# Minibinder design against a SnoaL-like domain-containing protein from sordariomyceta

Target sequence: MSSSPYPTKARIREIFAHLAVGDPVAFYAHVADDVDWTIMGSHALSGRYTDKATLTSKATSRTGGLFEGPVKMRIVDVIGGEVEEWAVVEMALDGICKNGLVYNNTYSWSTRWQNGKIVQVRAYLDGLILNRALAENEDKS

Starting binder: SRAEVLEALENGRDLMRKVLALDNKMSEGDKAKILAKLEEILQAAKKASDEELPKYAAEFKKMFNWLPP

Backbone model:
């Protein structure tokens, strides 16, 4: 059996553990600069982003701003990977927004891997609570 | 490992530079202050012992309030 060019589930869990401990800097080191990242749904952050900087500027920074400091995205499951380039990572965030809103979101990210890095994501989440959190907690300038 | 931690910090500094370049609301002076602080922490991390490195990595990541959607 030849070794796979795709990461094991254990390696995927190791990479996503950075998000589970609230360290997005370490996580994003494993995301390609030209990542193809689609935030699924019809909410304020939904859309297709074709590089990491734009994704971060337009979406990641806005979501982080809803909370007091770093939040943790707990790993629920890792499905697939190892012998194929796609793996689904399921996560949960049990958080409280700046205004006290309970923000219990769940995520399913279909992730595609090349050369040990994430090159594509289809990110599914509960857009209803996200839109509410943005409306109630996002600072406006 | 030490090498992986430092690579992550360098990637974070580079990513923040790109993100700030896309921002059109923050003053250039405030952007420069953020980048100067990240560089200061990064240079301290490069000089730190393996035992002290996690302290600087933790200080570095406090400069980021990011959550992937």
């Amino acid at each position: 059996m030849s070794s796979s060019p795709y990461p094991t589930k254990a390696r995927i869990r190791e990479i996503f553990a950075h998000l589970a401990v609230g360290d997005p800097v370490a996580f994003y080191a494993h995301v390609a600069d030209d990542v193809d990242w689609t935030i699924m749904g019809s909410h304020a952050l939904s859309g297709r982003y074709t590089d990491k900087a734009t994704l971060t500027s337009k979406a990641t920074s806005r979501t982080g701003g809803l909370f007091e400091g770093p939040v943790k995205m707990r790993i629920v499951d890792v499905i697939g990977g190892e012998v194929e380039e796609w793996a689904v990572v399921e996560m949960a965030l049990d958080g409280i927004c700046k205004n006290g809103l309970v923000y219990n979101n769940t995520y399913s990210w279909s992730t595609r891997w090349q050369n040990g890095k994430i090159v594509q994501v289809r990110a599914y989440l509960d857009g209803l609570i996200l839109n509410r959190a943005l409306a109630e907690n996002e600072d406006k300038s | 490992s030490r090498a992986e931690v430092l690579e992550a910090l360098e990637n974070g500094r580079d990513l923040m530079r790109k993100v700030l370049a896309l921002d059109n609301k923050m003053s250039e002076g405030d952007k420069a202050k953020i980048l100067a602080k990240l560089e200061e922490i990064l240079q301290a991390a490069k000089k730190a012992s393996d035992e002290e490195l996690p302290k600087y990595a933790a200080e570095f990541k406090k400069m980021f309030n990011w959550l992937p959607p």

All structures and binding outcomes here are computed, not measured.

## Trial 1: Asn65His

Asn65, in the binder's C-terminal loop, rests on target Gly64 and hydrogen-bonds to its backbone. With histidine there, the design is about as likely to bind, by the model, and the starting design remains the running best. His65 only grazes Gly64, so the lost hydrogen bond probably contributes little.

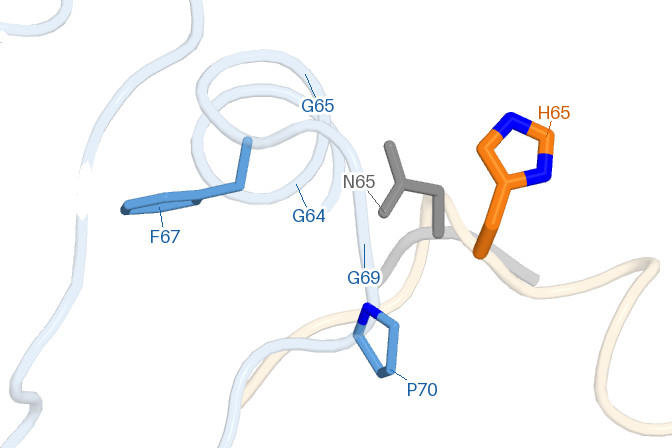
Asn65His near target Gly64 and Gly65, with the old side chain gray, the new one orange and target residues blue. These views use one predicted model apiece and draw its polar contacts as dashes; the text counts only contacts that most of the models share.

## Trial 2: Leu22Glu

Leu22, on the binder's first helix, lies against Ala53 and Ser57 of a target helix. The model rates the glutamate variant far less likely to bind, and it is dropped. Glu22 hydrogen-bonds to Ser57 but gives up the nonpolar packing and sits near target Asp51, where like charges probably repel.

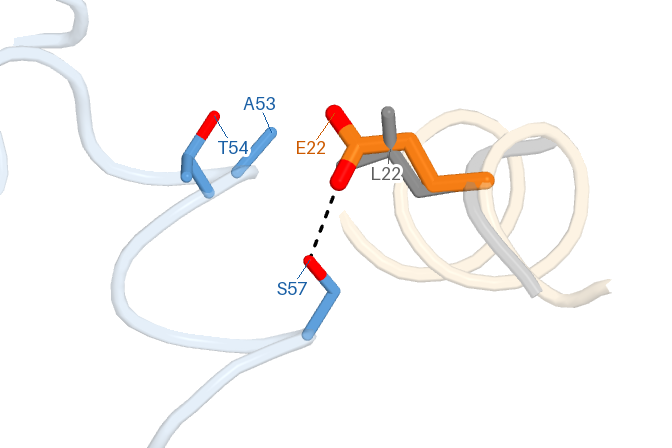
Leu22Glu with target Ala53, Thr54 and Ser57.

## Trial 3: Leu22Tyr and Pro69Asn

Binder Leu22 touches target Ala53 and Ser57, while the terminal Pro69 touches Ile39, Ala59 and Thr60. Changing both leaves the design less likely to bind, by the model, so neither mutation is kept. Tyr22 trades Ala53 for Thr54, and binder Leu15 slips from Lys52 and Ala53 to Thr56. Asn69 makes a backbone hydrogen bond with target Trp37 and meets Ile39 and Leu125. Either a displaced helix or a polar amide among nonpolar residues could be responsible.

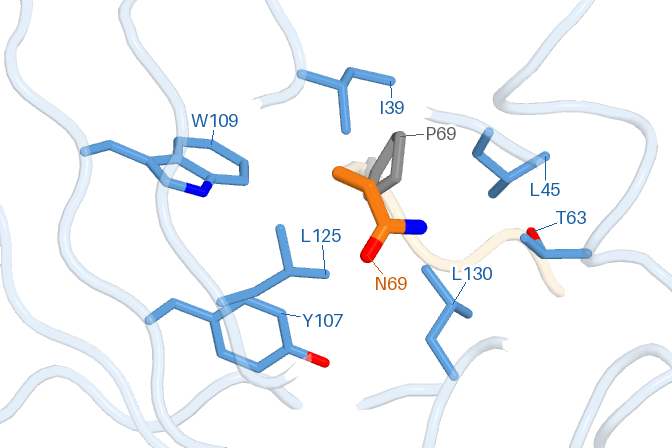
Pro69Asn with target Ile39, Leu45, Trp109 and Leu125.

## Trial 4: Trp66Phe

Trp66, in the binder's loop, contacts target Pro24, Tyr28, Thr56, Thr60 and Ser61. By the model, phenylalanine makes the design more likely to bind, and this becomes the running best. Phe66 keeps Pro24, Thr56 and Ser61, while binder Leu15 loses Tyr28. Binder Pro68 now reaches target Met73, and Pro69 reaches Leu45, suggesting that the smaller ring lets the end of the chain settle better.

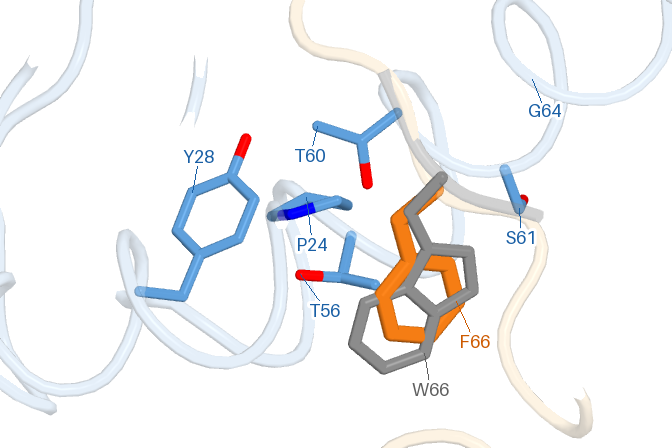
Trp66Phe with target Pro24, Tyr28, Thr56, Thr60 and Ser61.

## Trial 5: Ala8Asn and Val19Met

On the binder's first helix, Ala8 touches target Ala26, and Val19 sits against Ala53, Thr56 and Ser57. The pair is no more or less likely to bind in the model and is not carried forward. Asn8 adds Ala29, and Met19 keeps valine's partners, perhaps because its flexible side chain adapts to the same surface.

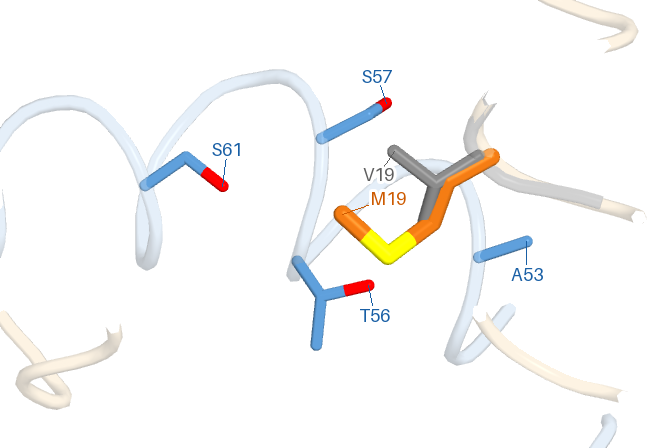
Val19Met with target Ala53, Thr56 and Ser57.

## Trial 6: Ala8Glu and Leu22Glu

Glutamates replace binder Ala8, beside target Ala26, and Leu22, beside Ala53 and Ser57. The result is less likely to bind than the running best, by the model, and is set aside. Glu8 hydrogen-bonds to target His18 and His30, and Glu22 to Thr54 and Ser57. Glu22 again lies near Asp51, and the new bonds apparently do not make up for that repulsion and the missing leucine.

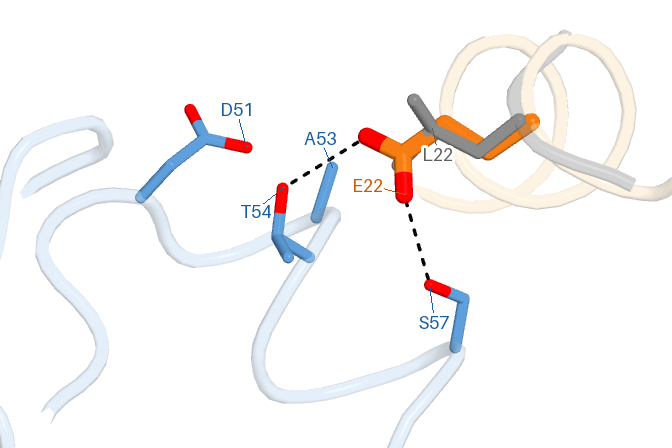
Leu22Glu with target Asp51, Ala53, Thr54 and Ser57.

## Trial 7: Glu4Lys and Leu22Phe

Glu4, on the binder's first helix, has no lasting contact with the target, whereas Leu22 covers Ala53 and Ser57. The model finds this variant much less likely to bind, and it is discarded. No reliable placement on the target emerges, so contacts cannot say whether the reversed charge or the bulkier ring is at fault.

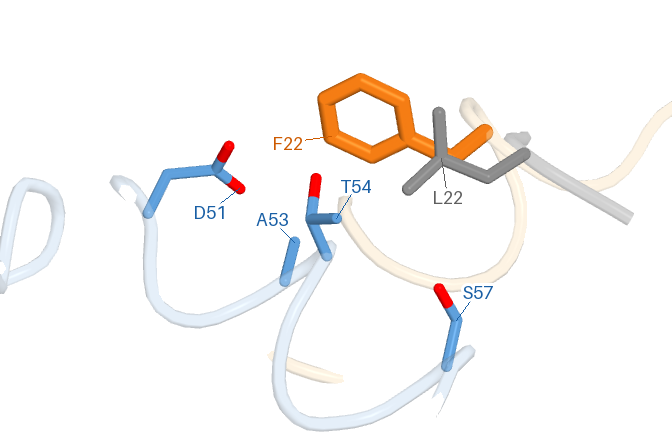
Leu22Phe with target Asp51, Ala53, Thr54 and Ser57.

## Trial 8: Leu22Ser and Leu67Ile

Binder Leu22 rests on target Ala53 and Ser57. In the loop, Leu67 shares a backbone hydrogen bond with target Thr60 and contacts Thr63, Phe67, Val71, Met73 and Leu93. Together the mutations make binding less likely in the model, and the running best stands. Ser22 hardly reaches Ser57. Ile67 keeps the hydrogen bond and adds Gly64 but loses Met73 and Leu93. Thinner nonpolar packing at either site may explain the decline.

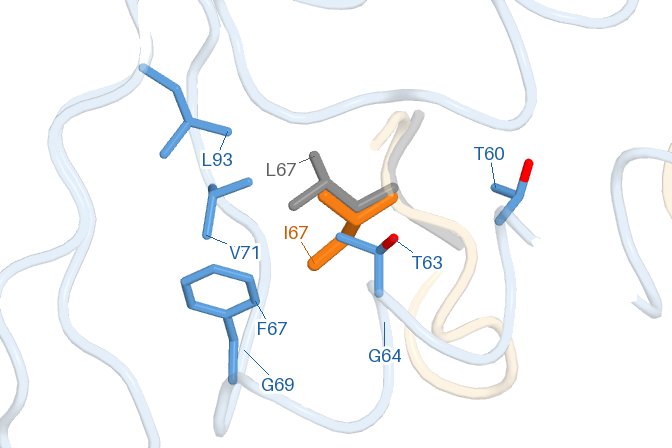
Leu67Ile with target Thr60, Thr63, Phe67, Val71 and Leu93.

## Trial 9: Leu22Ala and Lys61Met

Besides Leu22, with its contacts to target Ala53 and Ser57, this trial changes Lys61 on the binder's third helix, which touches Val25 and forms a salt bridge with Asp23. Binding becomes far less likely, by the model, and both mutations are dropped. The complex is too uncertain to read contacts from. Alanine offers less packing surface and methionine cannot form a salt bridge, so either could matter.

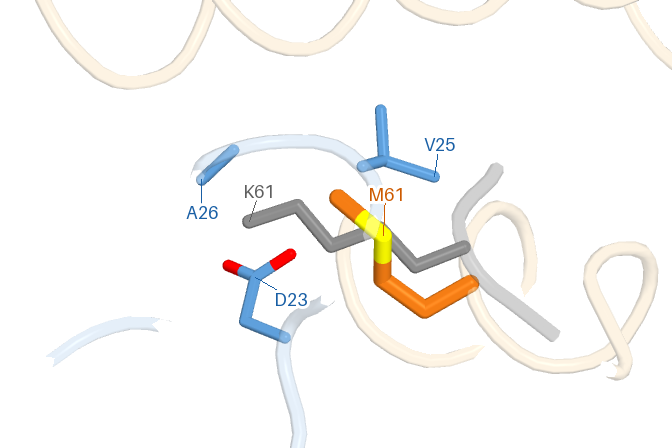
Lys61Met with target Asp23, Val25 and Ala26.

## Trial 10: Leu67Pro and Pro69Ile

Binder Leu67 hydrogen-bonds to the backbone of target Thr60 and touches Thr63, Phe67, Val71, Met73 and Leu93. Pro69 lies on Ile39, Leu45, Ala59 and Thr60. The double mutant is more likely to bind, by the model, and takes over as the running best.

Pro67 makes a backbone hydrogen bond with target Thr63 and also contacts Gly64 and Val71. Ile69 inherits Phe67, Met73 and Leu93 from the old leucine, and reaches Thr63, Tyr103 and Tyr107. Elsewhere, binder Leu15 and Phe64 gain Tyr28, and Phe60 gains Val25. Proline may stiffen the loop while isoleucine fills a hydrophobic pocket, but neither is tested alone.

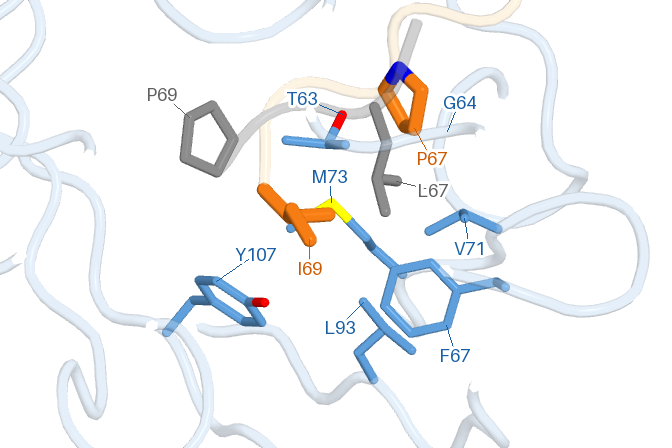
Leu67Pro and Pro69Ile with target Thr63, Phe67, Val71, Met73, Leu93 and Tyr107.

## Trial 11: Phe60Leu

Phe60, on the binder's third helix, leans on target Val25. Leucine leaves the design less likely to bind in the model, so phenylalanine stays. Leu60 holds no consistent contact with the target and is probably too short to reach the valine.

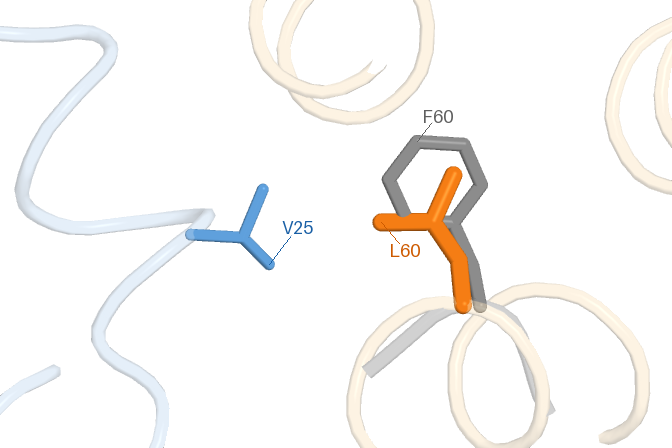
Phe60Leu with target Val25.

## Trial 12: Pro68Glu

Pro68, in the binder's loop, nestles among target Leu19, Phe27, Tyr28, Trp37 and Trp109. With glutamate, the model judges the design far less likely to bind, and proline is retained. Glu68 finds no stable partner and the binder shifts, with Leu15 leaving target Tyr28, Leu22 leaving Ser57 and Phe60 leaving Val25. Burying a charge in this largely aromatic pocket would be costly, and losing proline's rigidity may add to the damage.

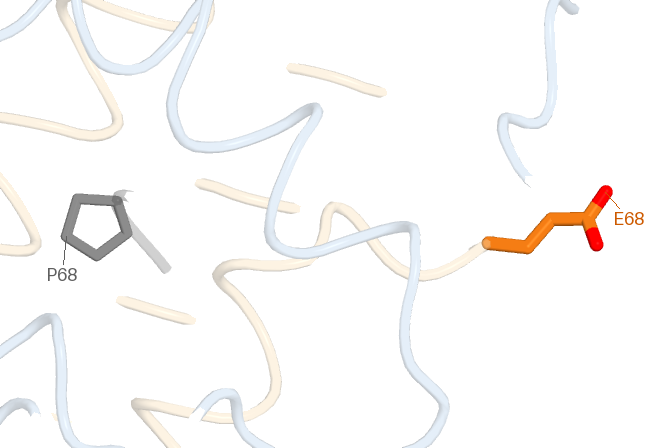
Pro68Glu, with the old binder laid onto the new pose and no target residue close enough to draw.

## Trial 13: Val19Phe

In the running best, binder Val19 touches target Thr56 and Ser57. The phenylalanine variant is less likely to bind, by the model, and is not kept. Phe19 retains both partners and adds Ser61, so the contacts do not explain the drop. A rigid ring may fit between the helices less easily than valine or flexible methionine.

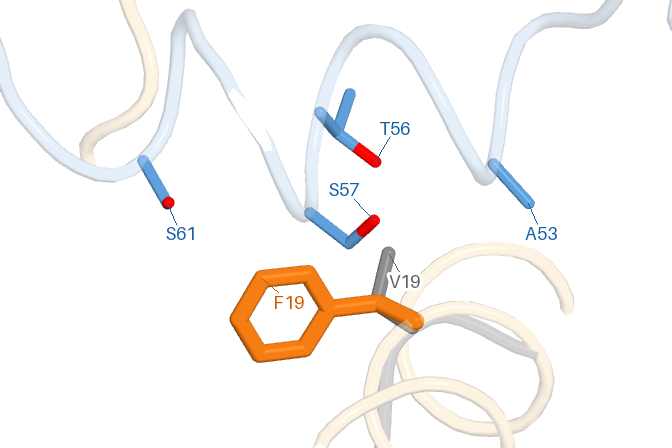
Val19Phe with target Thr56, Ser57 and Ser61.

## Trial 14: Leu15Gln

Leu15, on the binder's first helix, contacts target Tyr28, Lys52 and Ala53. Glutamine leaves the design about equally likely to bind in the model, and the running best is unchanged. Gln15 keeps Tyr28 and Lys52 and hydrogen-bonds to Thr56, which plausibly offsets losing Ala53.

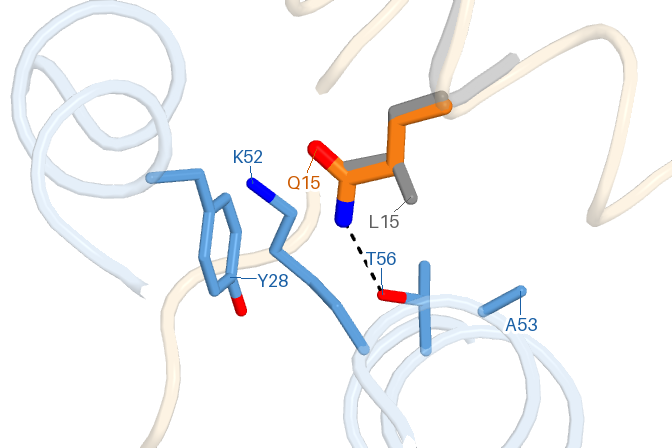
Leu15Gln with target Tyr28, Lys52, Ala53 and Thr56.

## Trial 15: Ala8Leu and Leu22Phe

Binder Ala8 just brushes target Val25, Ala26 and Ala29, while Leu22 sits on Ala53 and Ser57. By the model, enlarging both makes the design much less likely to bind, and neither is adopted. Leu8 settles on Val25 and Ala26, but Phe22 keeps only Ser57, and binder Lys18 loses its salt bridge with target Asp33. The added bulk may unseat the helix. Phe22 is the likelier cause, given trial 7, though it never appears alone.

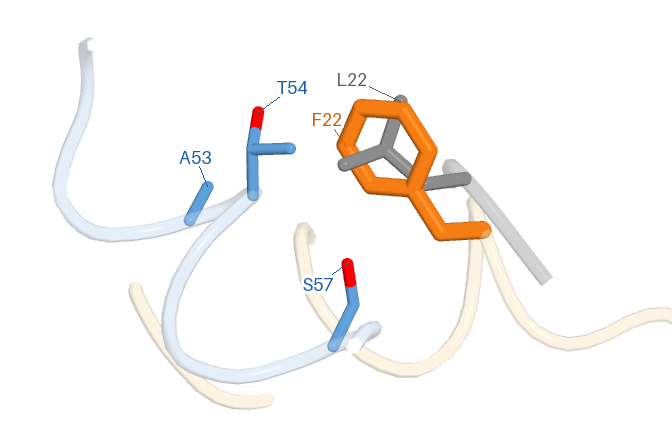
Leu22Phe with target Ala53, Thr54 and Ser57.

## Trial 16: Phe64Leu and Phe66Met

In the binder's loop, Phe64 touches target Val25 and Tyr28. Phe66 touches Thr56, Thr60 and Ser61 and has a backbone hydrogen bond with Tyr28. Replacing both rings makes binding less likely, by the model, so both stay. Met66 preserves its contacts, but Leu64 loses Tyr28. Binder Phe60 also loses Val25, and Ile69 loses Tyr107, suggesting that one or both rings help hold the loop in position.

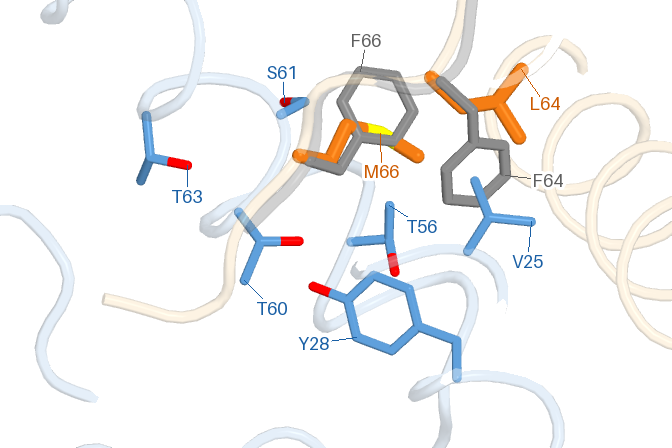
Phe64Leu and Phe66Met with target Val25, Tyr28, Thr56, Thr60 and Ser61.

## What the predictions favor

The best design overall comes from trial 10 and carries Trp66Phe, Leu67Pro and Pro69Ile. By the model, it is more likely to bind than the starting design, and its interface is predicted with confidence.

Final binder: SRAEVLEALENGRDLMRKVLALDNKMSEGDKAKILAKLEEILQAAKKASDEELPKYAAEFKKMFNFPPI

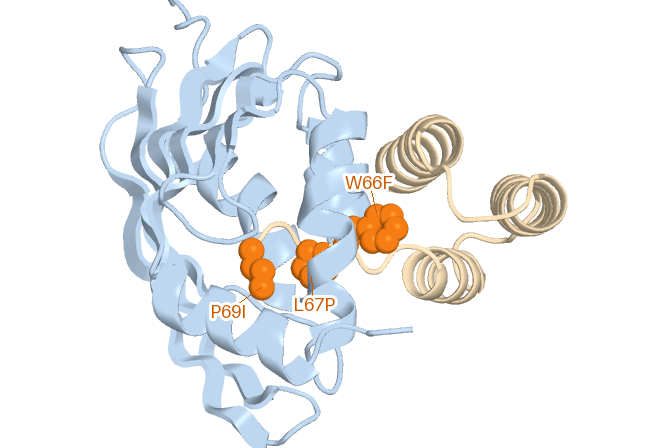
The final complex, with the target pale blue, the binder pale orange and the side chains that differ from the start as orange spheres.

The predictions favor a nonpolar C-terminal loop that reaches into the target's hydrophobic pockets. Binder Pro68 suits the cluster around target Phe27, Tyr28, Trp37 and Trp109. Pro67 and Ile69 are favored as a pair, with isoleucine against target Phe67, Met73, Leu93, Tyr103 and Tyr107. Phenylalanine is preferred to tryptophan at binder position 66 and to leucine at 60, and is worth keeping at 64.

On the first helix, the model favors a medium-sized aliphatic side chain at position 22 against target Ala53 and Ser57. Every variant lacking Leu22 fares worse, although only glutamate is tested alone. The salt bridges from binder Lys18 to target Asp33 and from Lys61 to Asp23 are sensible to preserve, though neither is isolated. There is more freedom at binder position 15, which accepts glutamine, and 65, which accepts histidine.

The changes to avoid, by these predictions, are an acidic side chain at binder position 68 or 22, and an aromatic ring at 19 or, probably, 22.